# Editing a minibinder against a DegV family protein

Our target was a DegV family protein from Veillonellaceae.

Target sequence: MIHFLLDSTSAIPESYLEQHENVHVVPLTISINQEYIPESDVTIEKVIECSERDKKTVPTSQPSTGDFLQAFSNVPEEDPVIVLCLTSAVSGTYNGAVLAARQSGRKNICVLDSRTTAIGMLQLLEDGIELAQSNLAFDEVCKKLFDLTFHMRTEFTVDTLDYLYRGGRIGKAASLIGGILKIRPVIYLNPNNEVDVLAKVRTEKKAIASMVKYLEENSPCKRIGVVHIENEEGGKSLQAKLQELYPENEVTLTTGTPVLASYLGPGLLGIIFESAK

Starting binder, a 65-residue minibinder: MEDLLFKLHMALQGYGEGGQDPEELRYYVKKAKDFVKNSDVAEEKKKHLRLVIKIAEDYLEEISQ

Modelled complex:
């Protein structure tokens, strides 16, 4: 049986884990009162409160080597494991998982950089589960899922670049920092898996139009999701818009996690999709 | 290039029966470096391969101390 291990930024619902015995989560942690605790024990509201109060990034940490080794040991040694990590553009989780897999001495662990996060990791998980139900050898499942990571598209607009800047995760969007005019940036993970600028606009409405244009340019899509952080109204509105434009797809809506709130801040609105092209 | 990138990834992780042998990793690093040097594929497309080569080389240097 193939097991899947995802980091906590995937935001996999507890009900999903209850229905899938072969799906596991390894937590990232957040520093609250100088103590690193699992992000599942922290609210987005607390993270934003701390960051705004202190005018500092709330520190996060990738899962430890011990956390990965413990998760591996909980899977029968004969059962192969696929690890899906959030994009290496913003986190060392992928590199840490690779080193933990090698340190484990297990020969049946495949660690993948998902090149996305949040709902996009769940999209890839669903692809992995579908592939695991085939008569494919494990390494062929891994290769096909690896190839699918290059089809992931992640785009979002934020209220401010301050969270990305303070956290050192701004990437090529640093080019926007010297701007005199107030802008509402549209950011994406570019083909090189880097944080980059997709568009420079002045309103959320224009940011959404830019994101929808990018989605359309990469259609058809196998899966489409909307993510938000403290922007439920915007998230629901965008989900409804995309559901009307793409009636063949089930357009999902999810809330980003506390770790992602530390990186991106409140007001985030994003589209994460899997291009079929 | 995606096949080569995948094989280098798997070698870096120690996947498979021979995966703990650093010679397998050295082999795929060499093939990947030759591809980067000799291929007509656009430099932007090679960027991911260079990143994984760098990680692999750092690992190999570390264990050769």
């Amino acid at each position: 049986m193939i097991h899947f291990l995802l980091d906590s930024t995937s935001a996999i619902p507890e009900s999903y884990l209850e229905q899938h015995e072969n799906v596991h989560v390894v937590p990232l942690t957040i520093s609250i009162n100088q103590e690193y605790i699992p992000e599942s024990d922290v609210t987005i509201e607390k993270v934003i409160e701390c960051s705004e109060r202190d005018k500092k990034t709330v520190p996060t940490s990738q899962p430890s080597t011990g956390d990965f080794l413990q998760a591996f040991s909980n899977v029968p040694e004969e059962d192969p494991v696929i690890v899906l990590c959030l994009t290496s553009a913003v986190s060392g989780t992928y590199n840490g998982a690779v080193l933990a897999a090698r340190q484990s001495g297990r020969k049946n662990i495949c660690v993948l950089d998902s090149r996305t996060t949040a709902i996009g990791m769940l999209q890839l998980l669903e692809d992995g589960i579908e592939l695991a139900q085939s008569n494919l050898a494990f390494d062929e499942v891994c290769k096909k899922l690896f190839d699918l990571t290059f089809h992931m598209r992640t785009e979002f607009t934020v209220d401010t670049l301050d969270y990305l800047y303070r956290g050192g995760r701004i990437g090529k969007a640093a080019s926007l920092i010297g701007g005199i005019l107030k802008i509402r940036p549209v950011i994406y993970l570019n083909p090189n898996n880097e944080v980059d600028v997709l568009a420079k606009v002045r309103t959320e409405k224009k940011a959404i139009a830019s994101m929808v244009k990018y989605l359309e340019e990469n259609s058809p899509c196998k899966r489409i999701g909307v993510v938000h952080i403290e922007n439920e109204e915007g998230g629901k509105s965008l989900q409804a818009k995309l559901q009307e434009l793409y009636p063949e797809n089930e357009v999902t809506l999810t809330t980003g996690t506390p770790v992602l709130a530390s990186y991106l801040g409140p007001g985030l609105l994003g589209i994460i999709f899997e291009s079929a092209k | 290039m995606e096949d080569l990138l995948f094989k280098l990834h798997m070698a870096l992780q120690g996947y498979g029966e021979g995966g703990q042998d650093p010679e397998e990793l050295r082999y795929y690093v060499k093939k990947a470096k030759d591809f980067v040097k000799n291929s007509d594929v656009a430099e932007e497309k090679k960027k991911h391969l260079r990143l994984v080569i760098k990680i692999a080389e750092d690992y190999l240097e570390e264990i050769s101390q």

Every structure and binding outcome you will meet here was computed rather than measured.

## 1. Gly19 to Asp

We begin with Gly19 to Asp, in a binder loop, which was predicted to bind far more loosely than the parent sequence, meaning the best design so far. The glycine backbone had hydrogen bonded to the target's Arg102; with aspartate, the binder found no reliable placement. Glycine allows unusual backbone angles and takes little room, and this loop may have needed either property.

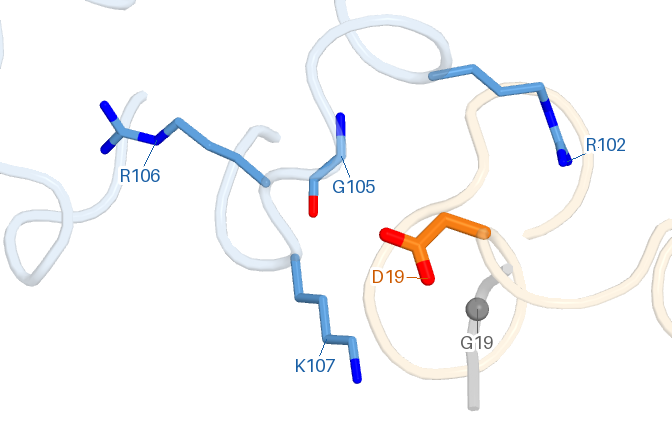
Gly19 to Asp near target Arg102 and Lys107, with the old side chain gray, the new one orange and target residues blue. Only one of the repeated predictions is pictured each time, with dashes for its possible hydrogen bonds; some don't hold up in repeat predictions, and the text doesn't count them.

## 2. Gly16 to Ala

With Gly16 to Ala, in the same loop, predicted binding strength was lower than for the parent sequence. Gly16 had made a backbone-to-backbone hydrogen bond with the target's Lys107, and the variant could not be placed with confidence. Perhaps even a methyl group disturbed that close approach.

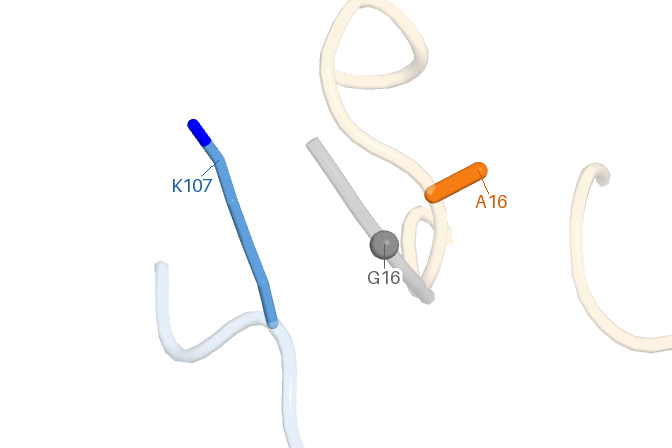
Gly16 to Ala beside target Lys107.

## 3. Leu5 to Lys

Leu5 to Lys, in the binder's first helix, reduced modelled engagement with the target. Leucine had rested against the target's Phe146 and Phe150, whereas the lysine variant had no dependable bound structure. I infer that a charged side chain was a poor match for this oily, aromatic patch.

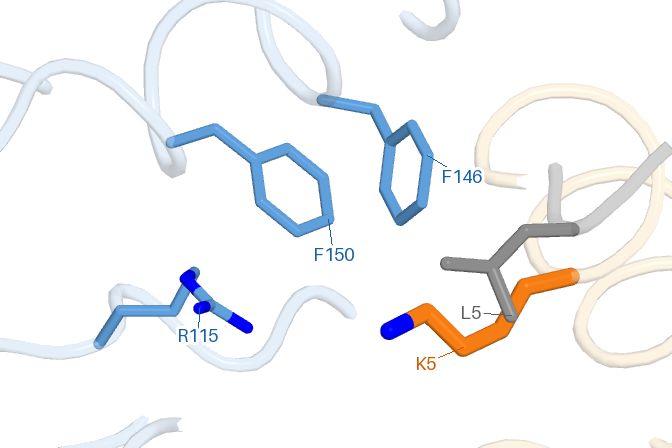
Leu5 to Lys near target Arg115, Phe146 and Phe150.

## 4. Gly19 to Tyr

With Gly19 to Tyr, the binder was predicted to hold the target less firmly. Again, a well-defined complex with a backbone hydrogen bond to the target's Arg102 gave way to an uncertain one. Since an acid and an aromatic both fared poorly, the trouble probably lay in losing glycine itself.

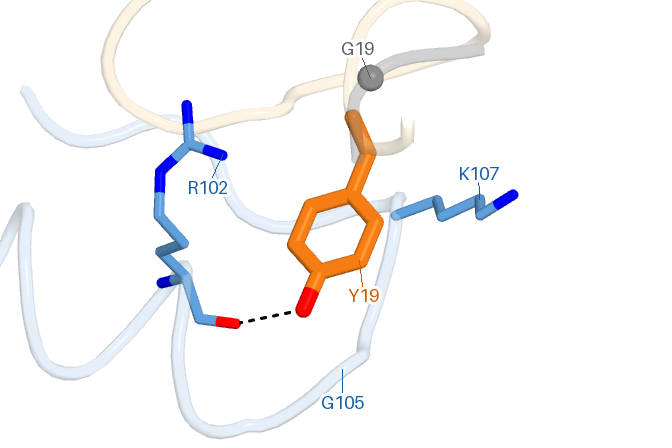
Gly19 to Tyr near target Arg102, Gly105 and Lys107.

## 5. Leu51 to His

The variant bearing Leu51 to His, in the third helix, was expected to stick better than the parent sequence. Neither residue touched the target consistently. Elsewhere, the binder's Tyr15 gained contact with the target's Ile109, while binder Asp3 lost its salt bridge to target Lys143 and binder Leu12 left target Val98. These contacts did not explain the gain, but His51 was carried forward into the new parent sequence.

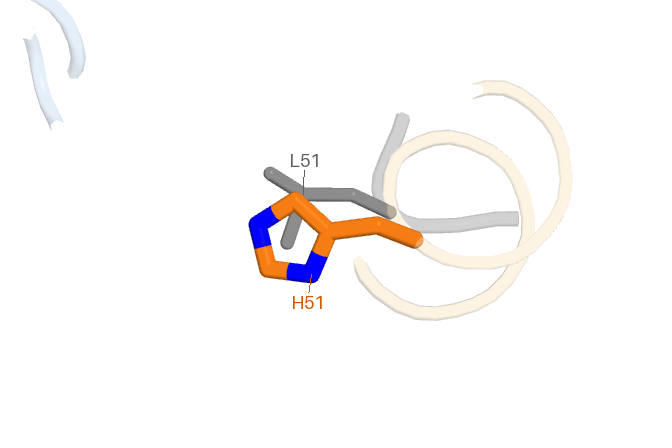
Leu51 to His, with no target residue close enough to draw.

## 6. Glu17 to Tyr

Going by the prediction, Glu17 to Tyr weakened binding. This loop glutamate had lain against the target's Lys107 and formed a salt bridge with it; tyrosine made no lasting contact. The binder's Tyr15 also left Lys107, and hydrogen bonds to the target's Tyr94 and Arg102 were rearranged. The charge pair had probably helped anchor the loop, and we kept the glutamate.

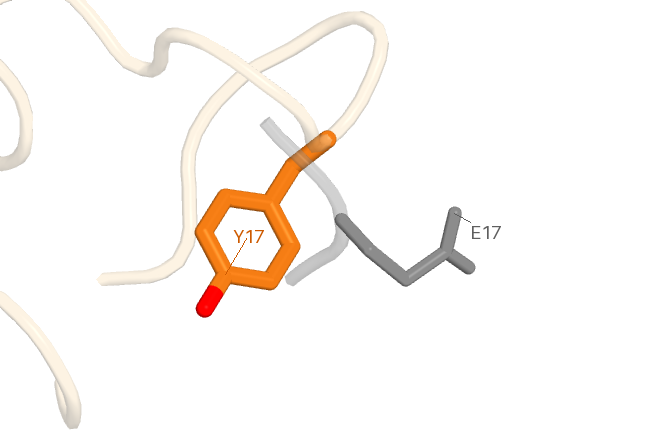
Glu17 to Tyr, with the old binder laid onto the new pose and no target residue close enough to draw.

## 7. Tyr15 to Met

Next came Tyr15 to Met, also in the loop, and predicted to bind more loosely than the parent sequence. Tyrosine had spanned the target's Lys107, Asn108, Ile109, Phe138 and Asp139. Methionine kept Phe138 and Asp139 but traded the rest for Cys110 and Cys142, and the binder's Glu17 stopped resting on Lys107. A flexible, nonpolar chain apparently could not stand in for a flat ring with a polar tip.

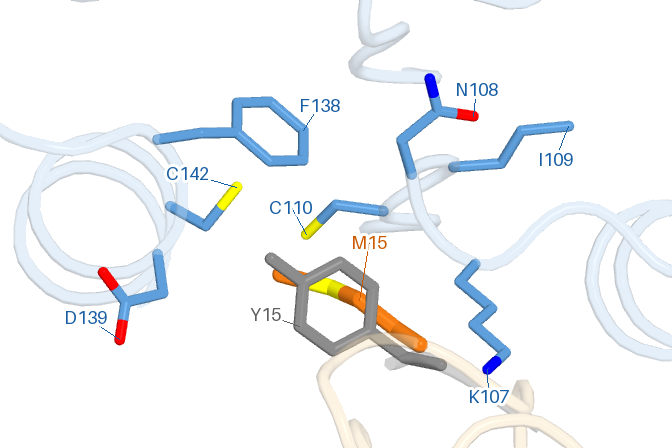
Tyr15 to Met among target Lys107 to Cys110, Phe138, Asp139 and Cys142.

## 8. Glu44 to Pro

For Glu44 to Pro, early in the third helix, computed binding strength was far higher than for the parent sequence. Glutamate had only grazed the target's Asn192; proline settled against its Pro191.

Other contacts moved too. The binder's Asp3 regained its salt bridge with target Lys143, binder Gln13 hydrogen bonded to target Tyr94, and binder Leu25 reached target Arg102. Meanwhile binder Leu5 left target Phe150, and binder Ala11 and Gln20 lost hydrogen bonds to Arg102.

Proline often suits the first turn of a helix, so it may have steadied the backbone while offering a small nonpolar surface. This variant, with His51 and Pro44, became the parent sequence.

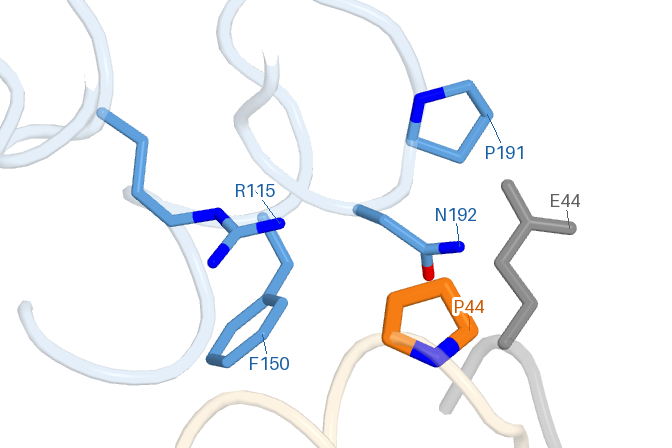
Glu44 to Pro near target Phe150, Pro191 and Asn192, with the old binder laid onto the new pose.

## 9. Lys45 to Tyr

One residue along, Lys45 to Tyr left predicted engagement comparable to that of the parent sequence. Both side chains leaned on the target's Phe150, suggesting that lysine's hydrocarbon stem served about as well as a ring. The binder's Glu2 moved away from the like charge of target Asp147, with no evident benefit. Lysine stayed.

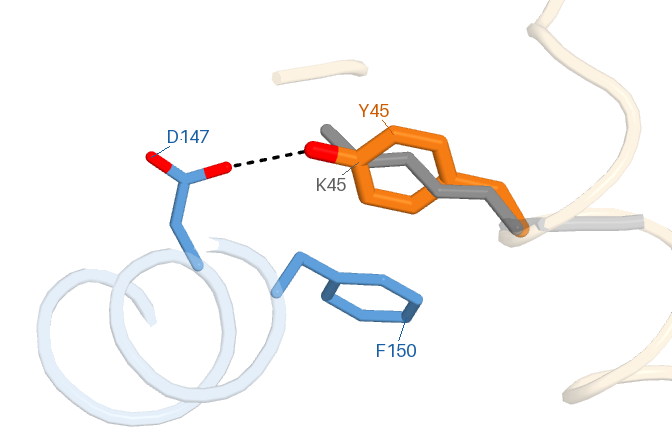
Lys45 to Tyr near target Asp147 and Phe150.

## 10. Phe6 to Ala

With Phe6 to Ala, in the first helix, the modelled binder held the target about as firmly. Phenylalanine had covered the target's Cys142, Lys143 and Phe146. Alanine still reached the latter pair, and the binder's Met10 took up Cys142, perhaps compensating. Some distant contacts lapsed, including the hydrogen bond from binder Tyr15 to target Asp139. The ring seemed dispensable, but with nothing gained, the edit was not kept.

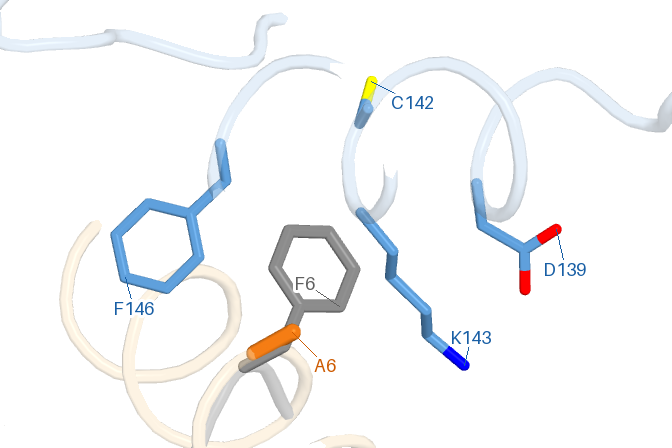
Phe6 to Ala beside target Cys142, Lys143 and Phe146.

## 11. Gln13 to Phe

The variant bearing Gln13 to Phe, also in the first helix, was predicted to stick far worse than the parent sequence. Glutamine had touched the target's Val98 and Val111 while hydrogen bonding to its Tyr94 and to the Val111 backbone. Phenylalanine kept the valine contacts but could make neither bond. So this site probably needed a polar partner, despite its greasy surroundings.

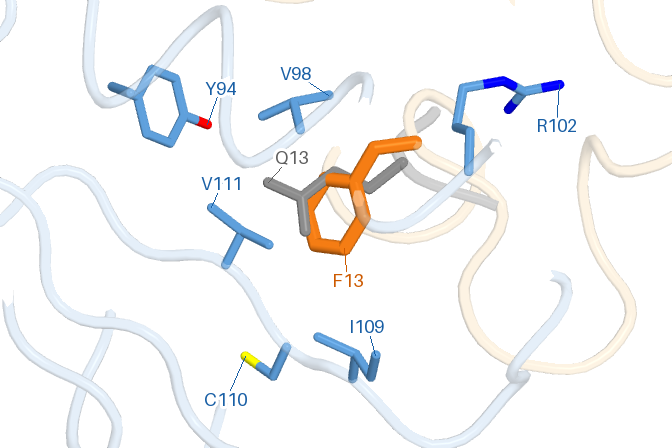
Gln13 to Phe among target Tyr94, Val98 and Val111.

## 12. Leu5 to Lys

The computation suggested that Leu5 to Lys, now made alongside His51 and Pro44, greatly weakened binding. Leucine had sat against the target's Phe146, while lysine only brushed Phe146 and Asp147. That nearby acid offered no apparent rescue. Both backgrounds thus pointed to a need for nonpolar packing here.

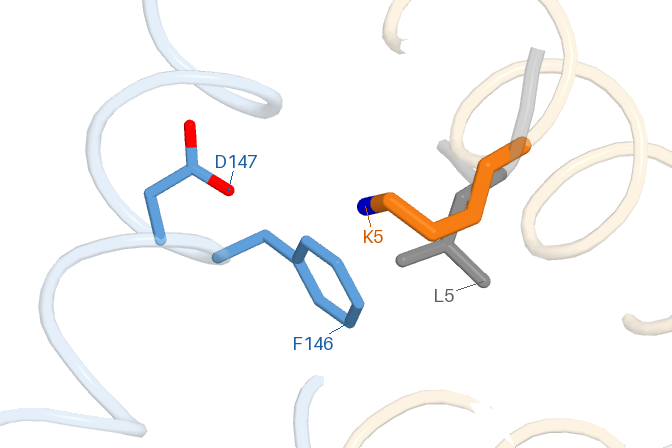
Leu5 to Lys near target Phe146 and Asp147.

## 13. Tyr15 to Phe

Tyr15 to Phe, which removed only a hydroxyl, was predicted to bind far more loosely than the parent sequence. The hydrogen bond to the target's Asp139 disappeared, and the ring left Lys107 for Cys110 and Cys142, much as methionine had. Contacts shifted elsewhere too, with binder Asp3 losing its salt bridge to target Lys143.

Recall that the Phe6 to Ala variant lost the Asp139 bond at no clear cost. I therefore suspect that the hydroxyl also mattered for positioning the ring.

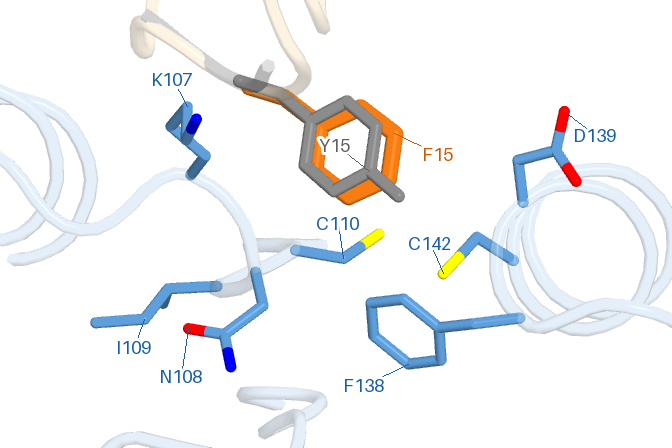
Tyr15 to Phe among target Lys107 to Cys110, Phe138, Asp139 and Cys142.

## 14. Tyr59 to Thr

For Tyr59 to Thr, in the third helix, expected binding strength was far below that of the parent sequence. Tyrosine had lain against the target's Leu99 and Arg102; threonine scarcely reached Arg102. The binder's Leu25 also left that arginine, and its Gln13 lost the bond to target Tyr94. Aromatic rings pair well with arginine, and threonine was probably too short to substitute.

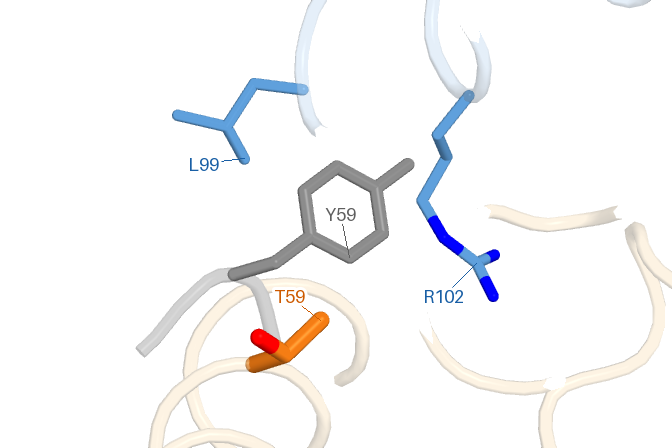
Tyr59 to Thr beside target Leu99 and Arg102.

## 15. His9 to Ala

Back in the first helix, His9 to Ala sharply reduced computed engagement. Histidine had pressed against the target's Phe146, whereas alanine merely skimmed its Tyr94. The binder's Gln13 and Tyr15 lost their hydrogen bonds to target Tyr94 and Asp139, respectively, although new backbone bonds to target Arg102 appeared. Removing the ring plausibly left a gap that unsettled its neighbors.

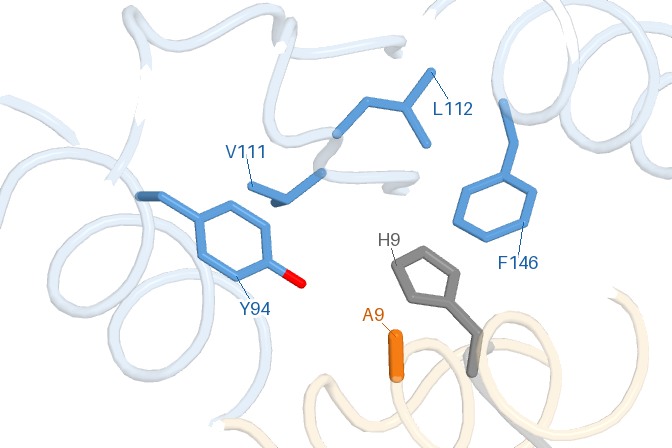
His9 to Ala near target Tyr94, Val111, Leu112 and Phe146.

## 16. Leu12 to Trp

With Leu12 to Trp, in the same helix, the binder was predicted to hold the target much less firmly. Tryptophan preserved leucine's backbone hydrogen bond to the target's Arg102 and added contact with its Val98. However, the binder's Gly19 and Leu25 lost their contacts with Arg102, and its Asp3 lost the salt bridge to target Lys143. The extra bulk may have displaced more useful interactions than it supplied.

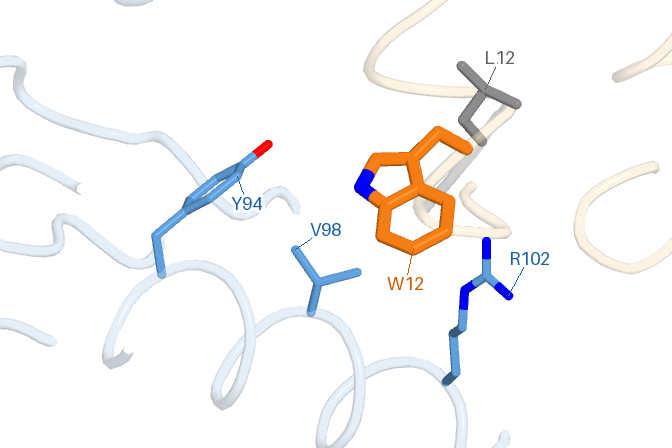
Leu12 to Trp near target Tyr94, Val98 and Arg102.

## 17. Lys47 to Leu

The variant bearing Lys47 to Leu, in the third helix, was expected to stick about as well as the parent sequence. Lysine had formed a salt bridge with the target's Glu194 and a hydrogen bond to its Asn192 backbone; leucine simply rested on Asn192. The binder's Tyr15 also lost touch with target Asp139. Lysine's polar links may have been worth little in competition with water, but the edit brought no gain and was not kept.

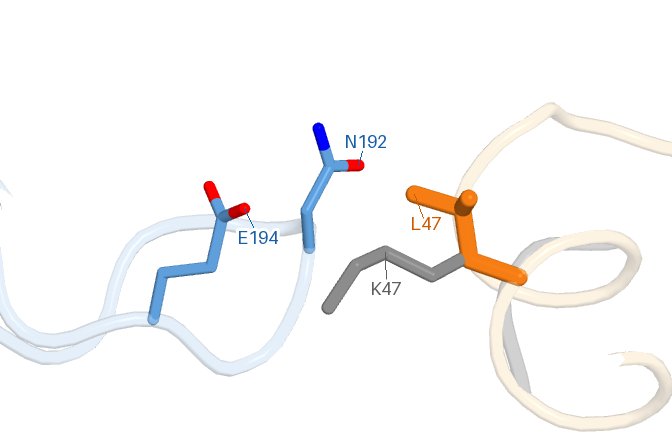
Lys47 to Leu beside target Asn192 and Glu194.

## What this target wants from a binder

The best design overall combined Leu51 to His with Glu44 to Pro. It was predicted to bind far better than the starting binder, through a confidently modelled interface.

Final sequence: MEDLLFKLHMALQGYGEGGQDPEELRYYVKKAKDFVKNSDVAEPKKKHLRHVIKIAEDYLEEISQ

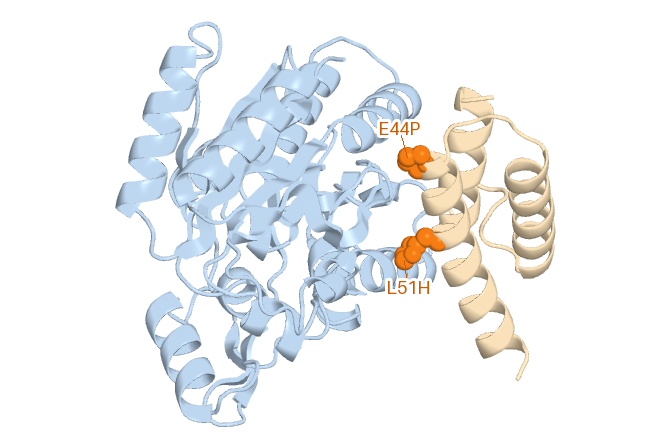
The whole final complex, with the target pale blue, the binder pale orange and the changed side chains, Pro44 and His51, as orange spheres.

So what did the predictions favor? In the binder's first helix, they favored nonpolar Leu5 and the His9 ring against the target's Phe146, a moderately sized Leu12, and polar Gln13 to hydrogen bond with target Tyr94 and Val111. In the loop, they favored glycines at 16 and 19, Glu17 opposite target Lys107, and Tyr15, hydroxyl included, reaching target Asp139.

In the third helix, they favored Pro44 against the target's Pro191 and a large ring at 59 against its Leu99 and Arg102. They also favored His51, which in the final model touched target Tyr94 and hydrogen bonded to target Asn95, although neither contact was steady when the edit was first made. Binder positions 6, 45 and 47 each tolerated the one replacement tried.

The predictions argued against replacing those loop glycines, putting a positive charge at 5, adding bulk at 12, shrinking 9 or 59, and removing the polar groups at 13 and 15 or the acid at 17.